The target is a virulence protein from Alistipes, or possibly one domain of it. The site is a mostly helical surface bordered by loops, where hydrophobic side chains lie among charged ones, and the binder is a nanobody.

Target sequence: MKNEFGSLSIENGNVTIELSSDGTVWMTQWQIARLFGVFVAAINNNIRSIYKSKHVNEYRTHRMSGYVDFYNLEMIAALSFCVGSMESEAFRKWLLYRPQQKMIVMQVDADDRQKVS

Starting nanobody: QVQLQESGGGLVQPGGSLRLSCAASGFTLSSSIMSWVRQAPGEGREWVSGILGDGDSKDYADSVKGRFTIARDNVKNTLYLLMDSLKSDDTAVYYCAKLSFLYDGLILTIQRSWGQGTQVTVSS

This is the structural model for those sequences.
């Protein structure tokens, strides 16, 4: 089954991700709004602000397909820190803690010399 | 090379305040998503707060909202956590964490960097 866009969902604090054939996730602003349980206007406003601040590189994080804007996982991650919801909190925690409960298809190059354990 | 050095921990009574610092080298704070993460004895790690590179986009765990403030100083390249109204449940080692988004062709990798931690102890 071809997976040109991947998928990302959050249910009851659980993050499930399936990477696209090009190794990322591509979502529209409407899909991101549903993901985080917020209005699409909030997503659009934050996308504009994030790109204006140049925190996230627009060239590699945005593309158009069939006249529809898509945003990659780096932009989605940044947005999770800009909107307030239970879903955005769950996603931020997932980014930091690599949860064990779902398929994790992203590679993480973590520093294992941490003093935490 | 990325390095993160936390400081400012200590022993404090309930209701007290502390300011934690995380000195960053090898990158600029404005280019990264930064977080504070804590770990109490015998517990898993708990995300406390995070801030984007723009300095305005930030959030907090429910357990610390209204009591903790995350901030950064771009001139000193230093991240702060201002902790007020401390409770015994806040006793933990506090770590500064950096999220990096690395691209190898089309493949996106999320890389984490952590400091050594600073101990905060809240007891009467």
């Amino acid at each position: 089954m071809k997976n040109e866009f991947g998928s990302l969902s959050i249910e009851n604090g659980n993050v499930t991700i399936e990477l696209s054939s090009d190794g990322t996730v591509w979502m529209t602003q409407w899909q991101i709004a549903r993901l985080f349980g917020v209005f699409v206007a909030a997503i659009n406003n934050n996308i504009r602000s994030i790109y204006k601040s140049k925190h996230v590189n627009e060239y590699r994080t945005h593309r158009m397909s069939g006249y529809v804007d898509f945003y990659n996982l780096e932009m989605i991650a940044a947005l999770s820190f800009c909107v307030g919801s239970m879903e955005s909190e769950a996603f931020r925690k997932w980014l930091l803690y690599r949860p064990q409960q779902k398929m994790i298809v992203m590679q993480v190059d973590a520093d294992d010399r941490q003093k935490v354990s | 090379q990325v390095q993160l050095q936390e400081s400012g921990g200590g022993l404090v009574q309930p209701g007290g305040s502390l300011r934690l610092s995380c000195a960053a080298s090898g990158f600029t704070l404005s280019s990264s998503i930064m977080s504070w993460v804590r770990q109490a004895p015998g517990e898993g790690r708990e995300w406390v707060s995070g801030i984007l590179g723009d300095g305005d986009s930030k959030d907090y765990a429910d357990s610390v909202k209204g009591r903790f403030t995350i901030a950064r100083d771009n001139v000193k390249n230093t991240l702060y956590l201002l902790m007020d109204s401390l409770k015994s449940d806040d006793t933990a080692v506090y770590y500064c964490a950096k999220l990096s988004f690395l691209y190898d062709g089309l493949i996106l990798t999320i890389q984490r960097s952590w400091g050594q931690g600073t101990q905060v102890t809240v007891s009467s």

Residues are numbered sequentially along each chain, without an antibody scheme. All structures, and all verdicts on whether binding improves, declines or holds, are computed rather than measured. Each mutant is made from and compared with the reference, the best design so far.

## Mutant 1

Problem: What happens with S57→A in CDR2 plus S100→D and Q111→Y in CDR3?

Solution: The combination is predicted to be strongly deleterious. Binder S57 only grazes target F81 and C82, and the other two positions have no lasting contact. The mutant cannot be placed reliably on the target, a loss these sparse contacts do not explain.

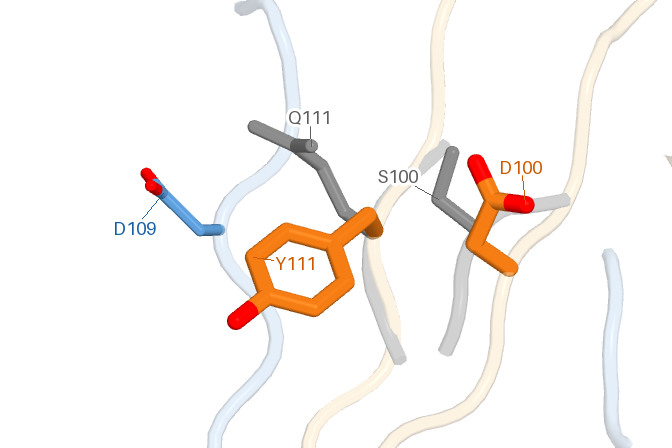
Q111→Y and S100→D, overlaid on the reference pose, with old side chains gray, new ones orange and target D109 blue. Each close-up shows one of several predicted models, with close polar atoms joined by dashes; the text follows the consensus of the predictions, so the two can differ.

## Mutant 2

Problem: How does F101→D in CDR3 fare?

Solution: It is predicted to bind much more weakly. The original ring rests against target E74 and A77, while the mutant finds no convincing pose. Aspartate probably gives up that packing and brings a negative charge beside the glutamate.

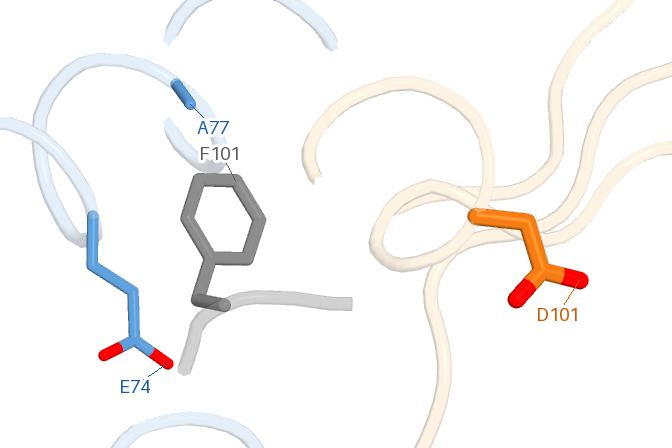
F101→D, overlaid on the reference pose, with target E74 and A77.

## Mutant 3

Problem: What about F101→V together with S30→F and S32→D in CDR1?

Solution: This mutant comes out far behind in the prediction, with no dependable pose. Both serines only brush target H55. Valine may be too short to replace the ring against target E74 and A77, but the CDR1 mutations could also be responsible.

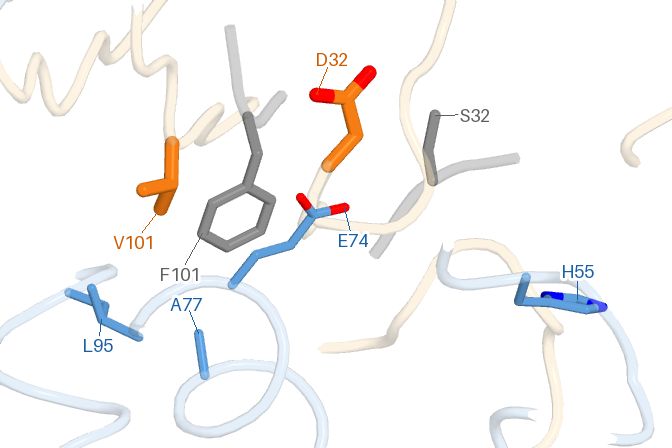
F101→V and S32→D with target H55, E74, A77 and L95.

## Mutant 4

Problem: What does S31→N do in CDR1?

Solution: It is predicted to be neutral and is not kept. Serine hardly reaches target H55, and asparagine makes no consistent contact, so little seems to depend on this polar exchange.

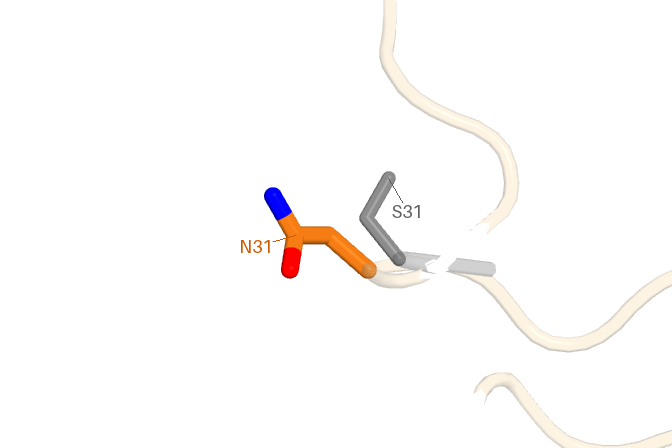
S31→N, with no target residue near enough to draw.

## Mutant 5

Problem: What follows from lengthening an acidic CDR2 side chain with D59→E?

Solution: The mutation is predicted to be tolerated without gain, so the starting design remains the reference. Aspartate forms a salt bridge with target R92. In a shifted pose, glutamate instead lies against target F81 and R92 and hydrogen-bonds to the backbone of G84. These and new contacts elsewhere may offset the lost bridge.

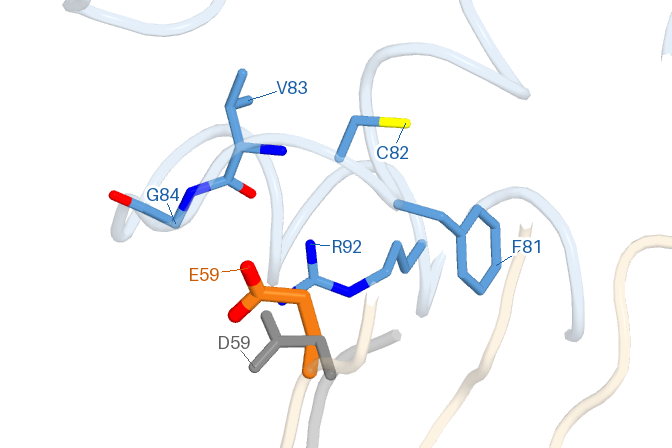
D59→E with target F81, C82, V83, G84 and R92.

## Mutant 6

Problem: How does the design respond to S35→F in CDR1?

Solution: The mutation is predicted to be beneficial, and this mutant becomes the reference. Serine touches target L96, whereas phenylalanine reaches both L96 and F81, plausibly filling a hydrophobic gap. Other contacts rearrange: binder W47 trades target R92 for K93, and binder G53 loses its backbone hydrogen bond to target H55.

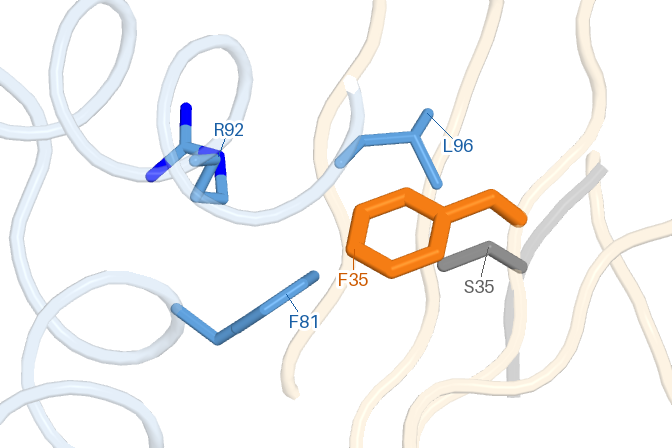
S35→F with target F81, R92 and L96.

## Mutant 7

Problem: What is the effect of S32→Y in CDR1 with L108→M and T109→L in CDR3?

Solution: The set is computed to be unfavorable. Binder position 32 has no stable contact either way. Methionine keeps leucine's contact with target T24 and adds L73 and a backbone hydrogen bond with D22. Binder L109 lies against target K102, M103 and I104, where threonine only skimmed Q100 and Q101. The added contacts do not explain the decline.

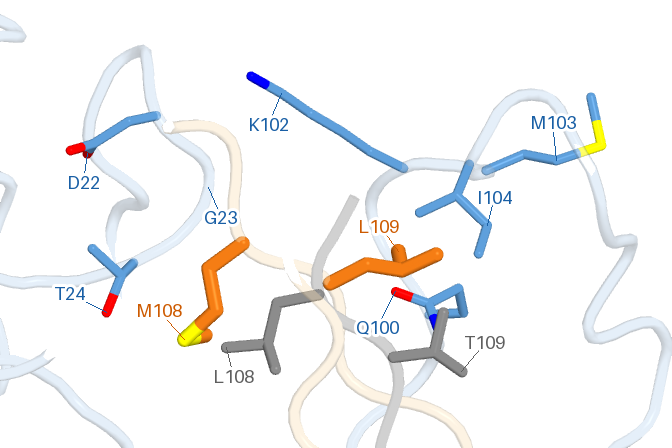
L108→M and T109→L with target D22, T24, K102, M103 and I104.

## Mutant 8

Problem: Does moving a side-chain branch with L106→I in CDR3 matter?

Solution: It is predicted to be severely damaging. Leucine makes only glancing contact with target D22, yet the mutant has no reliable pose. Isoleucine branches next to the backbone, which may restrict the loop's shape.

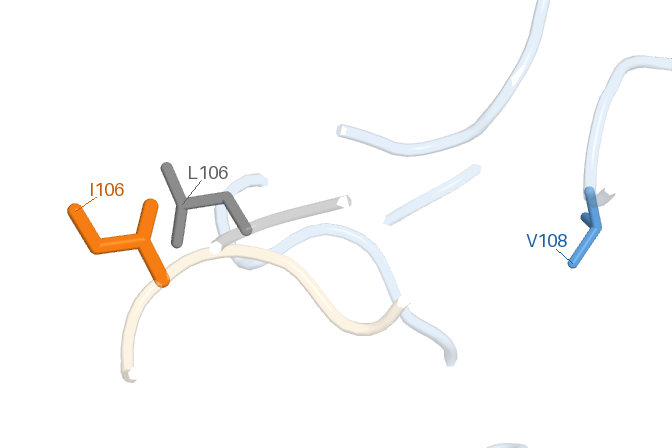
L106→I with target V108.

## Mutant 9

Problem: One position along CDR3, what does I107→T do?

Solution: Much weaker binding is predicted, and the mutant's placement is uncertain. Isoleucine has no persistent target contact in this reference, so contacts offer no explanation. Its hydrophobic bulk may support the loop in a way that smaller, polar threonine cannot.

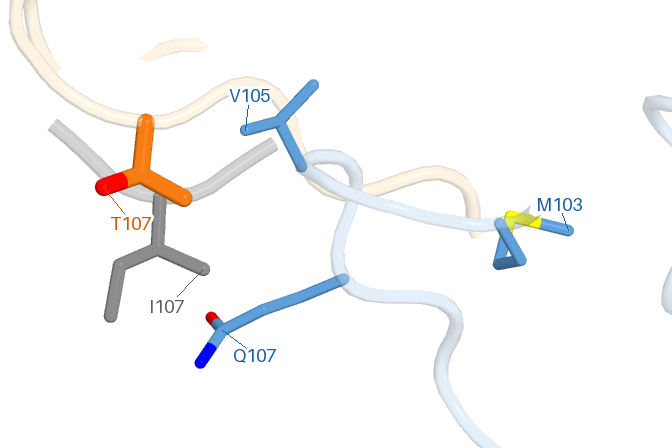
I107→T with target M103, V105 and Q107.

## Mutant 10

Problem: What happens when L106→G removes a CDR3 side chain altogether?

Solution: The mutant comes out ahead in the prediction, so G106 joins F35 in the reference. Glycine, like leucine, scarcely meets target D22, while binder R45 gains a backbone hydrogen bond to target Y97. Taken with the isoleucine result, this suggests that the position benefits from backbone freedom.

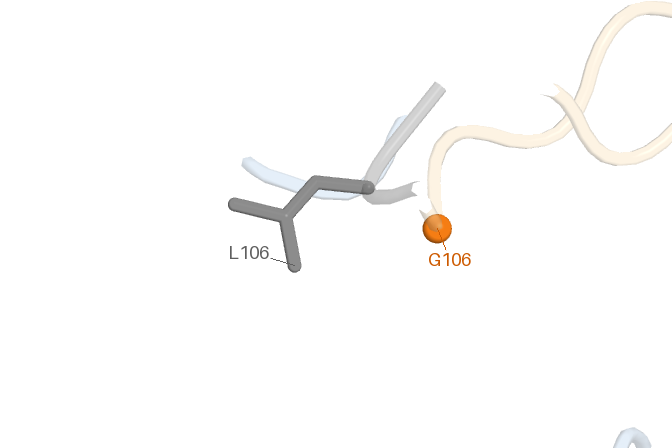
L106→G, with the previous binder overlaid on the new pose.

## Mutant 11

Problem: How do F35→S, S57→L and R112→N, one in each CDR, fare together?

Solution: They are predicted to be deleterious. Binder S35 barely reaches target F81 and L96, and binder position 57 exchanges target F81 for I50. Of arginine's hydrogen bonds to the target backbone at L95 and L96, N112 keeps the latter, and it adds a backbone bond to target Q100. Losing the ring is a likely cause, given mutant 6, though this combination cannot separate the effects.

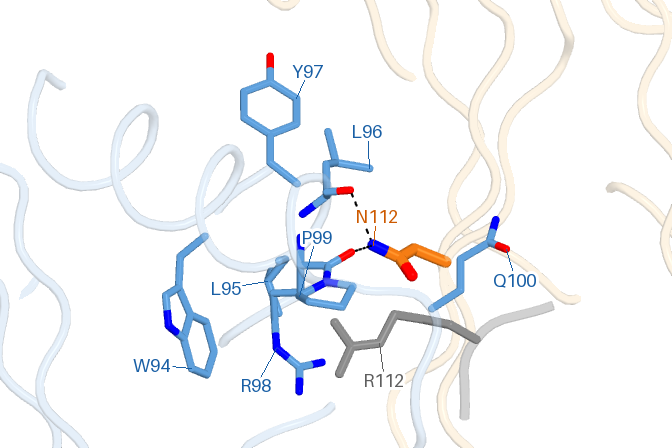
R112→N with target L95, L96, R98 and Q100.

## Mutant 12

Problem: What does adding a hydroxyl through F35→Y do in CDR1?

Solution: It is computed to be highly unfavorable. Tyrosine still touches target L96 and hydrogen-bonds to its backbone, but loses target F81 as the pose shifts. Accommodating a polar group in this hydrophobic patch probably costs more than the bond returns.

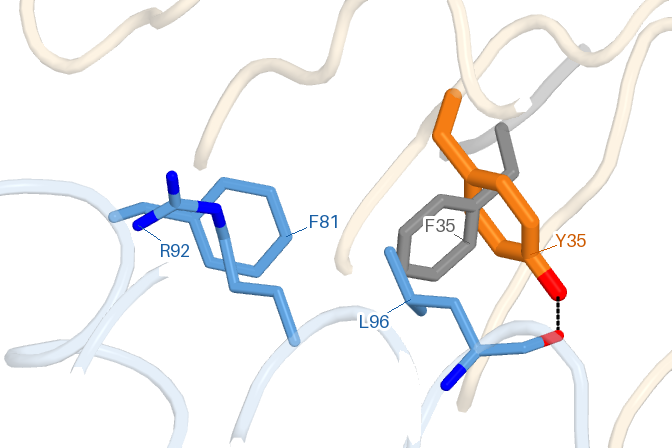
F35→Y with target F81, R92 and L96.

## Mutant 13

Problem: What results from I33→V in CDR1, D54→S in CDR2 and I107→N in CDR3?

Solution: The prediction puts this mutant far behind. Valine retains the contact with target F81, and serine turns a faint contact with target H55 into a hydrogen bond. Binder I107 rests on target D22 in the current reference, while asparagine only grazes that loop. Polarity at this position may be the trouble, echoing mutant 9, but it is not isolated here.

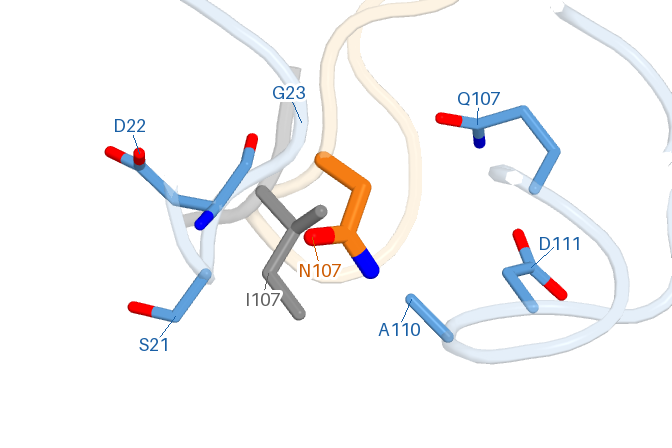
I107→N with target S21, D22, G23, Q107, A110 and D111.

## Mutant 14

Problem: What about D59→S in CDR2 with L99→I and R112→N in CDR3?

Solution: The trio is predicted to be advantageous, and all three enter the reference. Serine replaces the salt bridge to target R92 with a hydrogen bond, and isoleucine preserves packing against target L95. Asparagine keeps the bonds to the target backbone at L95 and L96 and adds one to R98. Removing a positive charge beside that arginine may help, but R112→N also appears in mutant 11, and no single mutation can take the credit.

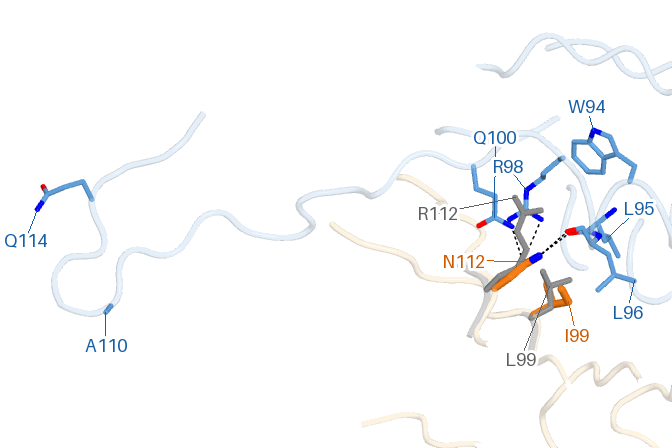
R112→N and L99→I with target W94, L95, L96 and R98.

## Mutant 15

Problem: How does I51→M in CDR2 fare with A97→L and I110→E in CDR3?

Solution: The mutant is predicted to bind far more weakly and has no trustworthy pose. Binder I51 and A97 lightly touch target F81 and L96, respectively. Binder I110 nestles against target L73 and R98, with a backbone hydrogen bond to the latter. Glutamate may spoil that packing, or the other substitutions may crowd the nanobody's fold.

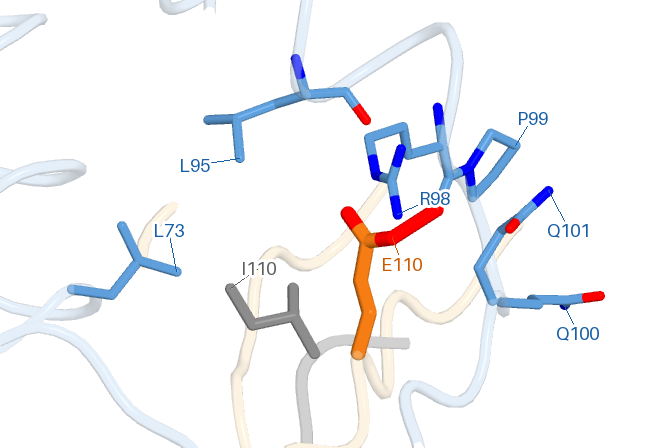
I110→E with target L73, L95 and R98.

## What the target wants

The best design is mutant 14, which comes out far ahead of the start in the prediction and has a confidently modelled interface. It carries S35→F, D59→S, L99→I, L106→G and R112→N.

Final sequence: QVQLQESGGGLVQPGGSLRLSCAASGFTLSSSIMFWVRQAPGEGREWVSGILGDGDSKSYADSVKGRFTIARDNVKNTLYLLMDSLKSDDTAVYYCAKISFLYDGGILTIQNSWGQGTQVTVSS

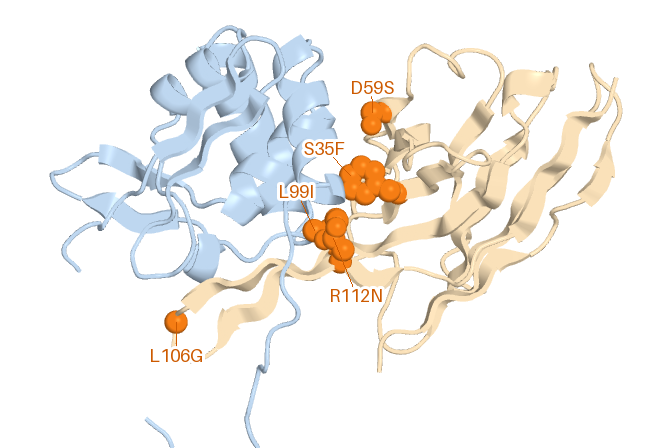
The final complex, with the target pale blue, the binder pale orange and side chains that differ from the start as orange spheres.

The predictions favor hydrophobic coverage of target F81, L95 and L96, supplied by binder I33, F35, L52 and I99 and framework residues V37, W47 and W114. At binder position 35, they prefer phenylalanine to both serine and tyrosine. They also favor keeping binder F101 against target E74 and A77 and, less certainly, I110 against target L73 and R98.

Around this core, the favored design uses uncharged hydrogen-bonding side chains: binder S59 for target R92, Y103 for target N72 and E74, and N112 for target R98 and the nearby backbone. Their separate contributions are untested. Within CDR3, the predictions favor glycine at 106 beside isoleucine at 107, and argue against isoleucine at 106, a polar residue at 107 and an acid at 101.